Student: The target is an HPt domain-containing protein.

Target sequence: MDSQIKAGLMAAGVDVDEALERFMGSEAMLSRFLKKFPADQGFAALTAALEAGDHEGAVNAAHTLKGLCGNLSIKPLFTGFDRQVALMRAGDWDGAAAMMPQLTEDYNRALEAILTLD

Starting minibinder sequence: MSEIEEIEELLKALENANEEELEKAIKEIGRFFKKNYGKINPKTASVLRFMYAIAYDDFKEGAPLEIVKEELKFSLRVAKKALKKAKEKQ

The predicted pose of the binder on its target:
Amino acid sequence: MDSQIKAGLMAAGVDVDEALERFMGSEAMLSRFLKKFPADQGFAALTAALEAGDHEGAVNAAHTLKGLCGNLSIKPLFTGFDRQVALMRAGDWDGAAAMMPQLTEDYNRALEAILTLD
Amino acid sequence: MSEIEEIEELLKALENANEEELEKAIKEIGRFFKKNYGKINPKTASVLRFMYAIAYDDFKEGAPLEIVKEELKFSLRVAKKALKKAKEKQ
């Protein structure tokens, strides 16, 4: 993993050191699993579910995204989706929807950085 | 048979698997992980679920068999390390 690419991931909120610990120090395997993030449909599903008032679909999508981001150590998104799930489970759907501008910004930042992996 | 010995057999099953043999191994690995998730650190179990799901999806989508094998072998090595840690705490 190129040091400039690694720095870009860290600047976008990926805790590369934590992720490498989970991936047994393998930069190659970490890179392979990170490259699955762009093809993930969870964020689009979350957005669509919130727009449709599909509360069950929204909780499922946000919870899945929280797990994905936790496994890949994308810390701002993990924290954001964790809080969003808590709001949804408390019935605060307006609060959950209000988080989407910041989550979208954080998501696009992570996505842009991951796309530099080739 | 211990969990570690079962992992070694699963790793051997992957080594030269053709497509049919790989499909069987994927199912066996899934059952092995399901049986053993409760014996390891929850964060590691979450990563194993993620790795297994990726390998399963890659196989279903027609990825090169060697790519799927590499993903599965790696997940088994992660599981092996985690299970050895769990046994050391006994």
């Amino acid at each position: 993993m190129d040091s400039q690419i690694k720095a870009g991931l860290m600047a976008a909120g990926v805790d590369v050191d934590e992720a490498l610990e989970r991936f047994m120090g393998s930069e190659a395997m970490l890179s392979r699993f990170l490259k699955k993030f762009p093809a993930d449909q969870g964020f689009a599903a979350l957005t669509a579910a919130l727009e449709a008032g599909d509360h069950e679909g929204a909780v499922n999508a946000a919870h899945t995204l929280k797990g994905l981001c936790g496994n890949l150590s994308i810390k701002p998104l993990f924290t954001g989706f964790d809080r969003q799930v808590a709001l949804m489970r408390a019935g605060d759907w307006d609060g959950a929807a209000a988080m989407m501008p910041q989550l979208t910004e954080d998501y696009n930042r992570a996505l842009e950085a991951i796309l530099t992996l080739d | 048979m211990s969990e570690i010995e079962e992992i070694e057999e699963l790793l051997k099953a992957l080594e030269n698997a053709n497509e049919e043999e790989l499909e069987k191994a994927i199912k066996e690995i899934g059952r092995f992980f399901k049986k053993n998730y409760g014996k390891i650190n929850p964060k590691t179990a979450s990563v194993l679920r993620f790795m297994y799901a990726i390998a399963y999806d890659d196989f279903k989508e027609g990825a090169p068999l060697e790519i799927v094998k590499e993903e599965l072998k790696f997940s088994l090595r992660v599981a092996k390390k985690a299970l050895k840690k769990a046994k050391e705490k006994q």

Tutor: Every structure and outcome here is a computed prediction, with no experimental confirmation.

Student: Does the binder swap p.Tyr52Arg make the association with the target less stable?

Tutor: No, the predicted association becomes more stable, and Arg52 joins the parent sequence, the best design so far. Neither tyrosine nor arginine at this helix 3 position keeps a steady contact with the target. Elsewhere, binder Arg77 now rests against target Met24, so the benefit may be indirect.

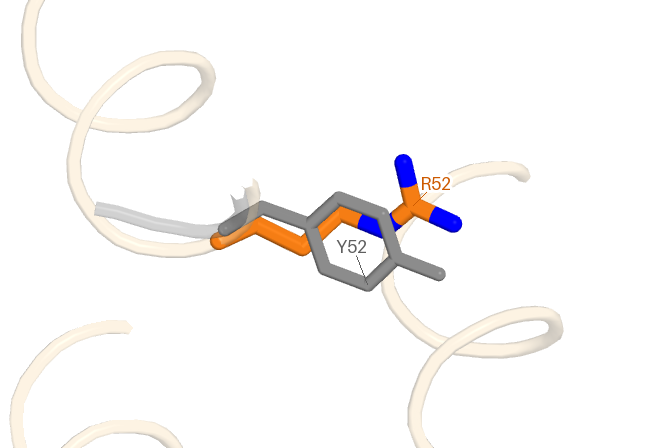
The p.Tyr52Arg site, with the old side chain gray and the new one orange; target residues, blue in close-ups, are too distant to appear here. Dashes in these pictures mark polar contacts in a single prediction; the text follows the consensus of the predictions, so the two can differ.

Student: Does p.Glu70Gln make the binder stick better?

Tutor: No, it makes predicted binding worse, so Glu70 stays. On binder helix 4, the glutamate forms a salt bridge with target Arg32. Glutamine has a similar shape and still hydrogen-bonds to that arginine, but it is neutral, which suggests that the negative charge is useful here.

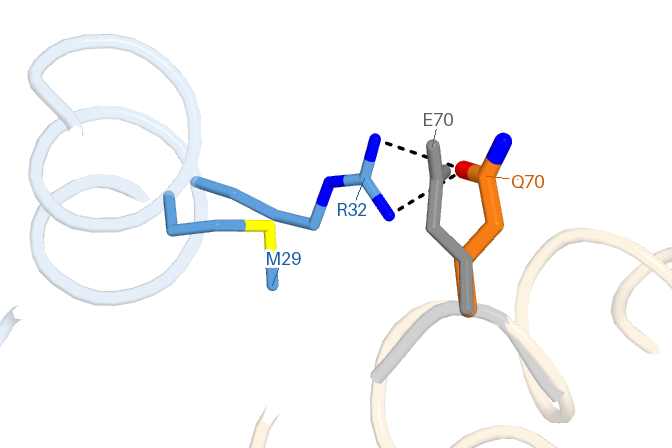
The p.Glu70Gln swap with target Met29 and Arg32.

Student: Is binding better after p.Phe50Leu, or not?

Tutor: It is predicted to be far worse, and the parent sequence keeps Phe50. From helix 3, this ring lies against target Phe33, Leu68, Asn71 and Leu72. Leucine reaches only Leu68 and Asn71. It is hydrophobic too, but probably too small to cover this largely nonpolar patch. Binder Lys43 also ends up near target Arg22, bringing positive charges together.

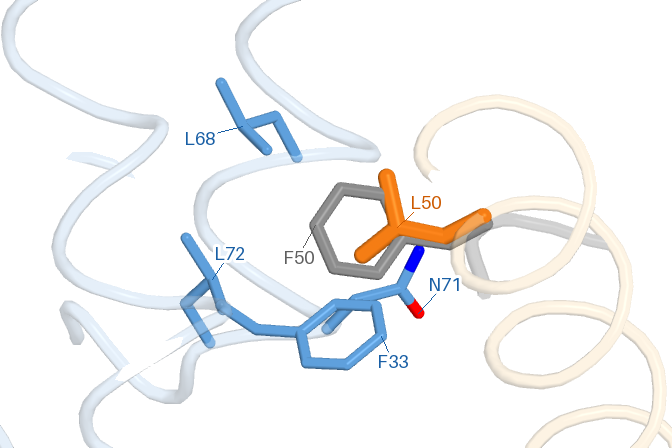
The p.Phe50Leu swap with target Phe33, Leu68, Asn71 and Leu72.

Student: Does p.Lys81Arg make the association less stable?

Tutor: No, the modelled association becomes more stable, and Arg81 is carried forward. Lysine at this helix 4 position leans on target Met24. Arginine keeps that contact while adding a salt bridge to target Glu21 and a hydrogen bond to its backbone, plausibly because its guanidinium group reaches farther and offers more donors. Binder Lys85 also gains a salt bridge with Glu21.

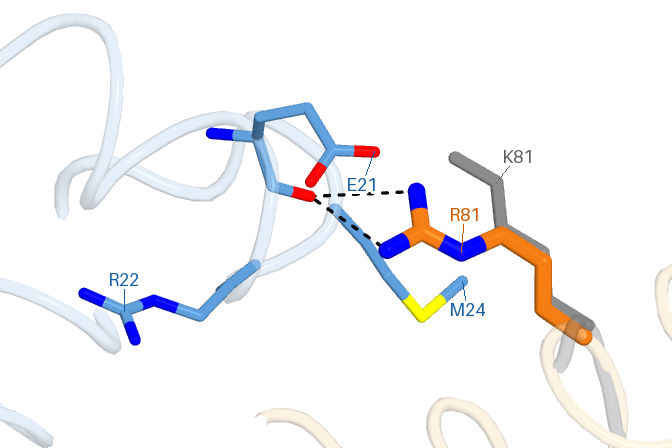
The p.Lys81Arg swap with target Glu21, Arg22 and Met24.

Student: Does p.Lys87Arg help the binder hold on to the target?

Tutor: No, predicted binding stays roughly where it is, so Lys87 remains. This is the same chemical exchange farther along helix 4, but here neither side chain has a lasting partner on the target.

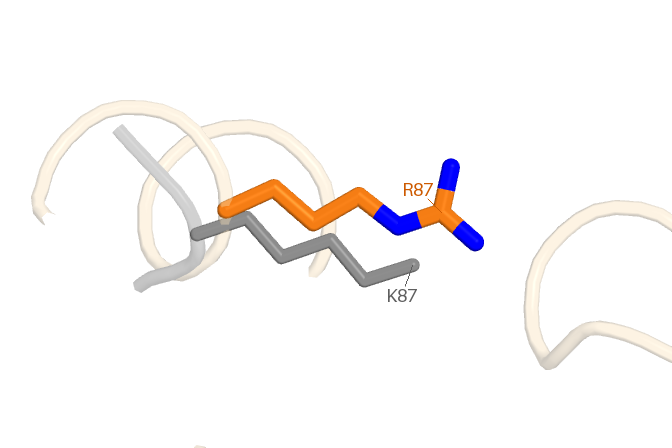
The p.Lys87Arg site, with no target residue near enough to draw.

Student: Is binding better after p.Met51Asn, or not?

Tutor: The prediction is far worse, so Met51 stays. This helix 3 methionine nestles against target Phe23 and Phe33. Asparagine is shorter and polar, presumably a poor match for those aromatic rings. The variant cannot be placed reliably on the target, so its contacts are unknown.

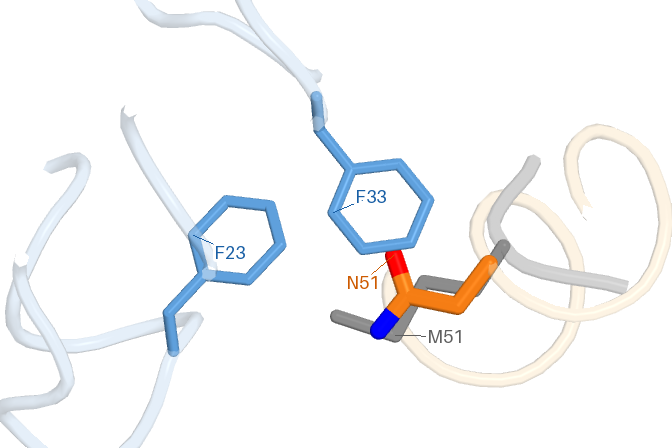
The p.Met51Asn swap with target Phe23 and Phe33.

Student: Does p.Met51Gln destabilize the association?

Tutor: Yes, the predicted association becomes much less stable, and the swap is dropped. Glutamine is closer to methionine in length and still meets target Phe33, but it loses Phe23. Binder Arg81 and Lys85 lose their salt bridges with target Glu21, and binder Lys43 approaches the similarly charged target Arg22. A polar amide at this nonpolar spot seems to unsettle the wider interface.

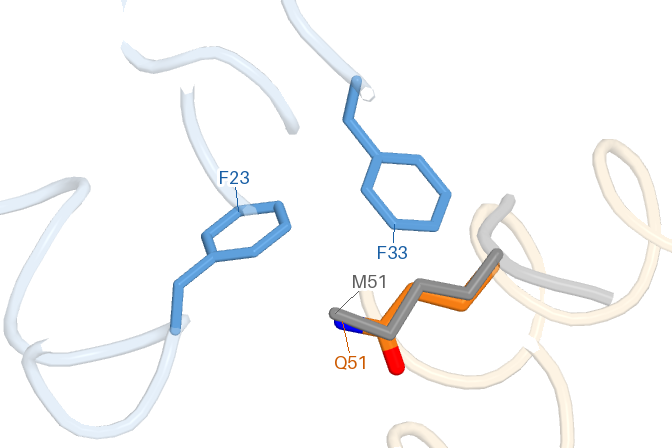
The p.Met51Gln swap with target Phe23 and Phe33.

Student: Do p.Val47Tyr, p.Glu70Trp and p.Phe74Val together make the binder stick better?

Tutor: No, they make predicted binding far worse, and none is kept. In the parent sequence, Val47 on helix 3 touches target Arg22 and Asn71. On helix 4, Glu70 lies against target Met29 and pairs with Arg32, while Phe74 covers target Phe23, Ser26 and Met29. The swaps add bulk at 47 and 70, remove a charge and shrink 74. No dependable arrangement of the complex emerges, and this round cannot assign the blame to any single swap.

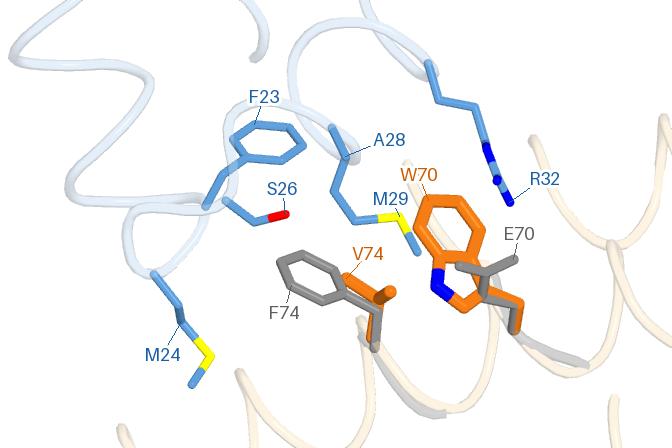
The p.Glu70Trp and p.Phe74Val swaps laid onto the parent's pose, with target Phe23, Met24, Ser26, Ala28, Met29 and Arg32.

Student: Is binding better after p.Glu70Arg, or not?

Tutor: It is expected to be worse, so Glu70 is retained. Reversing the charge removes this position's salt bridge with target Arg32 and leaves only a glancing contact with target Met29. Binder Asp58 and Glu71 form their own bridges to Arg32, apparently without making up the loss. As with glutamine, the likely cost is giving up a negative charge beside the target's arginine.

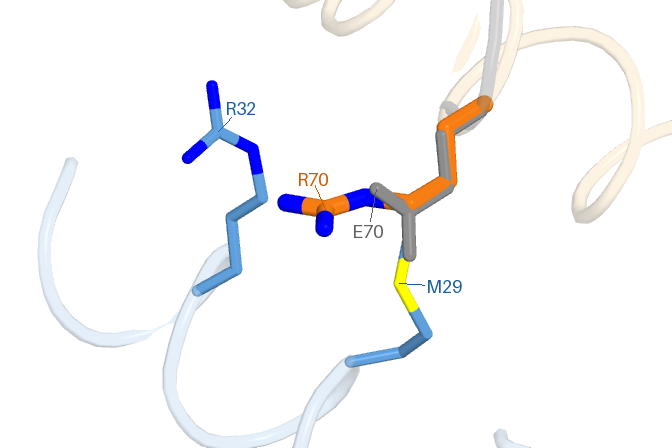
The p.Glu70Arg swap with target Met29 and Arg32.

Student: Does p.Phe74Trp make the association less stable?

Tutor: Yes, the computed association is far less stable, and Phe74 stays. Tryptophan keeps the contacts with target Ser26 and Met29 and adds Met24, but it hydrogen-bonds to the backbone of target Phe23 in place of the old packing. Binder Ile67 gains contact with target Arg32, while the salt bridges from binder Glu70 to Arg32 and from binder Lys85 to target Glu21 disappear. The larger ring may shift how helix 4 sits, costing more than a hydrogen bond repays.

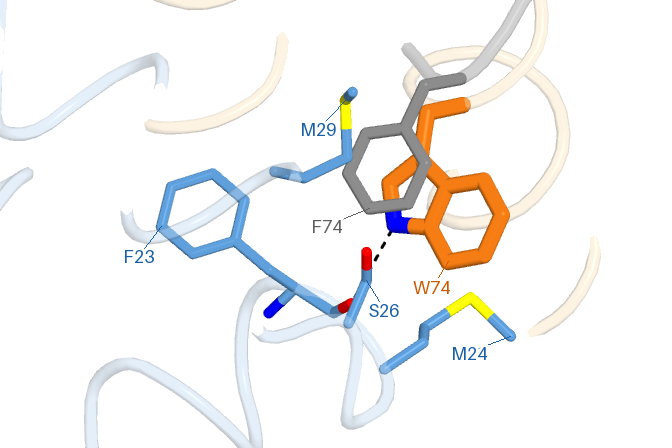
The p.Phe74Trp swap with target Phe23, Met24, Ser26 and Met29.

Student: Does p.Met51Arg give the binder a better grip?

Tutor: No, it makes predicted binding far worse, and the parent sequence is unchanged. Methionine's packing against target Phe23 and Phe33 gives way to a complex too uncertain to describe. Burying a large, charged group against that nonpolar surface is probably costly.

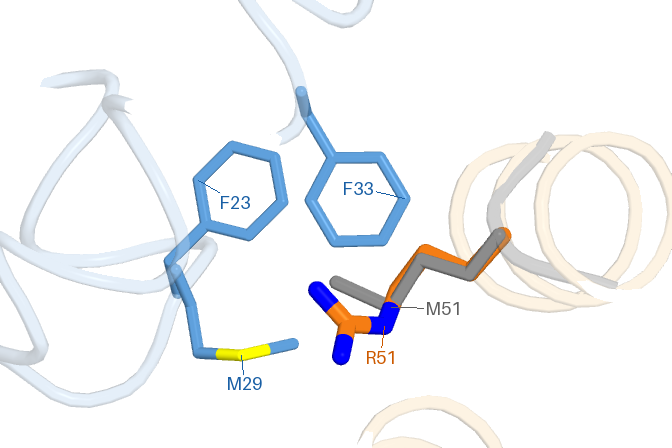
The p.Met51Arg swap with target Phe23, Met29 and Phe33.

Student: Is binding better after p.Asn41Asp, p.Ile54Val and p.Glu70Asp together, or not?

Tutor: Better, yes, according to the prediction, and all three enter the parent sequence. Binder position 41, in a loop, has no stable target contact before or after. Val54 on helix 3 meets target Phe33 and Lys36, as the larger isoleucine does. Asp70 keeps the negative charge but only grazes target Met29 and Arg32, without glutamate's salt bridge. These contacts do not explain the gain, and this round credits no swap individually.

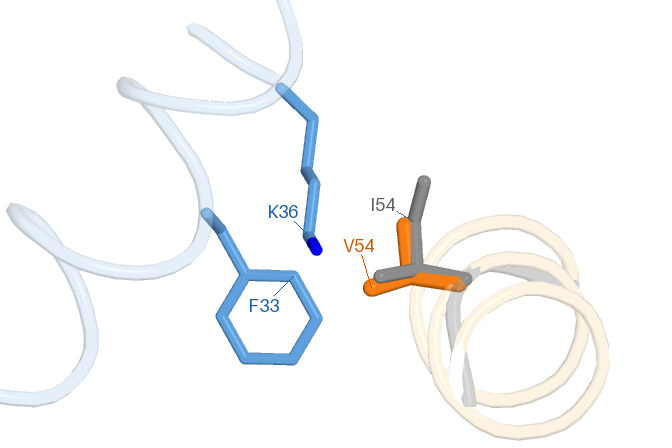
The p.Ile54Val swap with target Phe33 and Lys36.

Student: Does p.Val54Glu make the association less stable?

Tutor: No, predicted stability is about the same, so Val54 remains. Glutamate lies against target Phe33 and Lys36 just as valine does. Binder Val47 picks up contact with target Arg22, and binder Glu71 forms a salt bridge with Lys36. That nearby positive lysine may be why this position tolerates an acid.

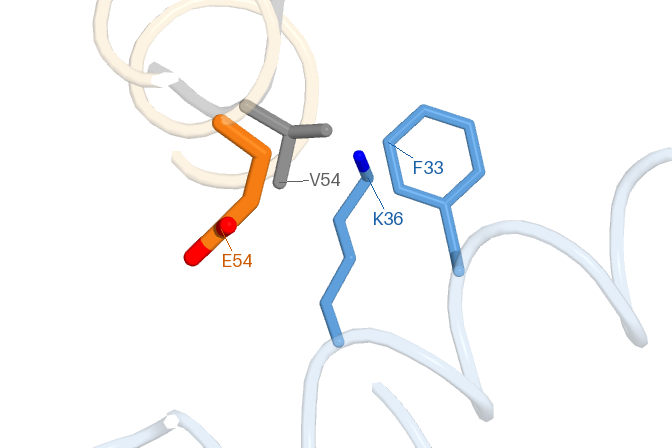
The p.Val54Glu swap with target Phe33 and Lys36.

Student: Does going back with p.Asp70Glu make the binder stick better?

Tutor: No, modelled binding hardly moves, and Asp70 stays. The longer side chain restores the salt bridge with target Arg32, and binder Val47 gains contact with target Arg22. Since either acid serves, while glutamine and arginine fare worse, charge seems to matter more than a particular bridge. It also suggests that the earlier combined gain comes from Asp41, Val54 or both.

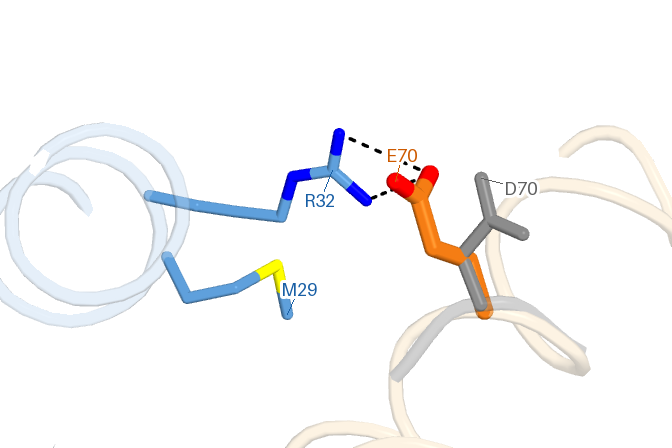
The p.Asp70Glu swap with target Met29 and Arg32.

Student: Is binding better after p.Val47Leu, or not?

Tutor: Predicted binding is better, yes, and Leu47 is carried forward. In the parent sequence, valine touches only target Asn71. Leucine extends to target Arg22 and Phe23, and a backbone hydrogen bond links it to Asn71. Binder Arg81 also gains a hydrogen bond to the backbone of Arg22. The longer nonpolar side chain probably fills space that valine leaves open, and leucine generally suits a helix better.

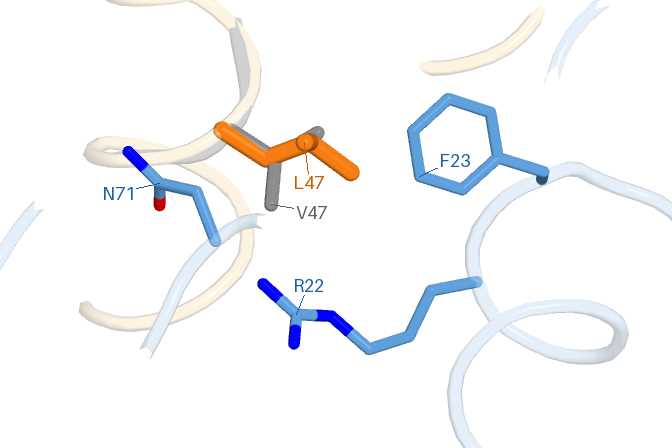
The p.Val47Leu swap with target Arg22, Phe23 and Asn71.

Student: With Leu47 in place, does p.Phe50Leu make the association less stable?

Tutor: Yes, the predicted association becomes less stable, so Phe50 is kept. Leucine again holds on to target Leu68 and Asn71 but loses Phe33 and Leu72. The penalty is smaller in this parent sequence, yet the repeated pattern suggests that the ring's breadth matters.

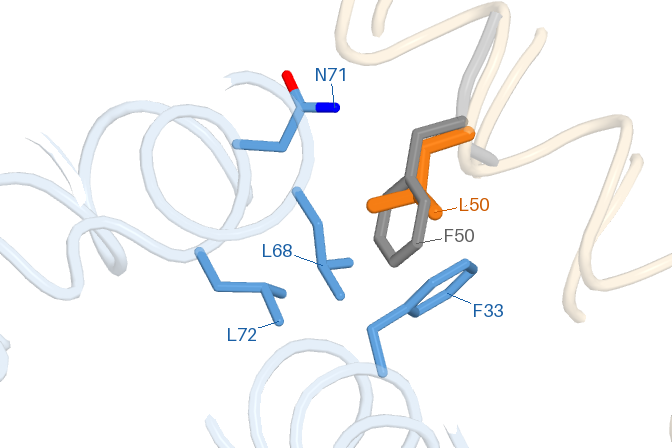
The p.Phe50Leu swap among target Phe33, Leu68, Asn71 and Leu72.

Student: Does p.Met51Lys make the binder stick better?

Tutor: No, it makes computed binding far worse, and Met51 stays. Lysine still lies against target Phe23 and Phe33, but binder Glu71 loses contact with Phe33, and binder Arg81 loses its hydrogen bond to the backbone of target Arg22. Reaching the rings is apparently not enough. Every replacement tried here brings a polar or charged group, which probably pays a price for leaving water.

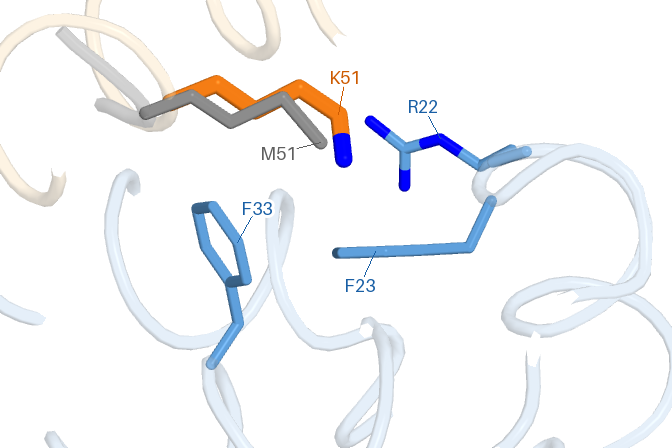
The p.Met51Lys swap with target Arg22, Phe23 and Phe33.

Student: Is binding better after p.Lys73Leu, or not?

Tutor: Not better; the prediction is essentially unchanged, and Lys73 remains. Neither residue at this helix 4 position steadily engages the target, so the added hydrophobic surface presumably has nothing there to pack against.

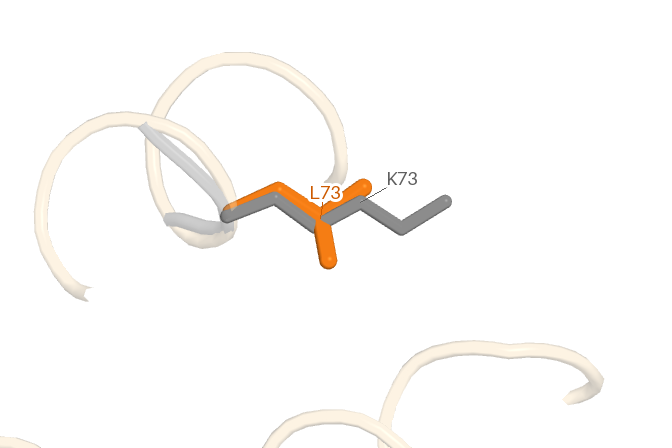
The p.Lys73Leu site, with no target residue near enough to draw.

Student: Which design comes out best overall?

Tutor: The one carrying p.Asn41Asp, p.Val47Leu, p.Tyr52Arg, p.Ile54Val, p.Glu70Asp and p.Lys81Arg. It is predicted to bind far better than the starting design, with a confidently modelled interface.

Its sequence is: MSEIEEIEELLKALENANEEELEKAIKEIGRFFKKNYGKIDPKTASLLRFMRAVAYDDFKEGAPLEIVKDELKFSLRVAKRALKKAKEKQ

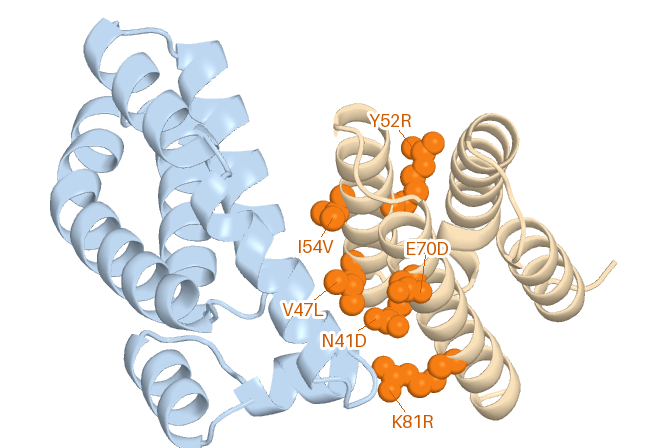
The whole final complex, with the target pale blue, the binder pale orange and the side chains that differ from the start as orange spheres.

Student: What does this target want from a binder?

Tutor: The predictions favor a nonpolar center on binder helices 3 and 4. That means Phe50 spanning target Phe33, Leu68, Asn71 and Leu72, Met51 against target Phe23 and Phe33, Leu47 reaching target Arg22 and Phe23, and Phe74 over target Phe23, Met24, Ser26 and Met29.

Around that center, they favor arginine at binder position 81, engaging target Glu21 and the nearby backbone, and either acid at 70, near target Arg32. Position 54 accepts valine or glutamate, and Arg52 helps without a steady contact of its own. Other modelled contacts are untested by swaps: binder Ser46 hydrogen-bonds to target Asn71, binder Asp58 and Lys85 pair with target Lys36 and Glu21 respectively, binder Ile67 and Glu71 rest on target Arg32, and binder Arg77 and Val78 on target Met24.

The predictions argue against polar or charged side chains at 51, shrinking 50 to leucine, enlarging 74 to tryptophan, and neutralizing or reversing the charge at 70.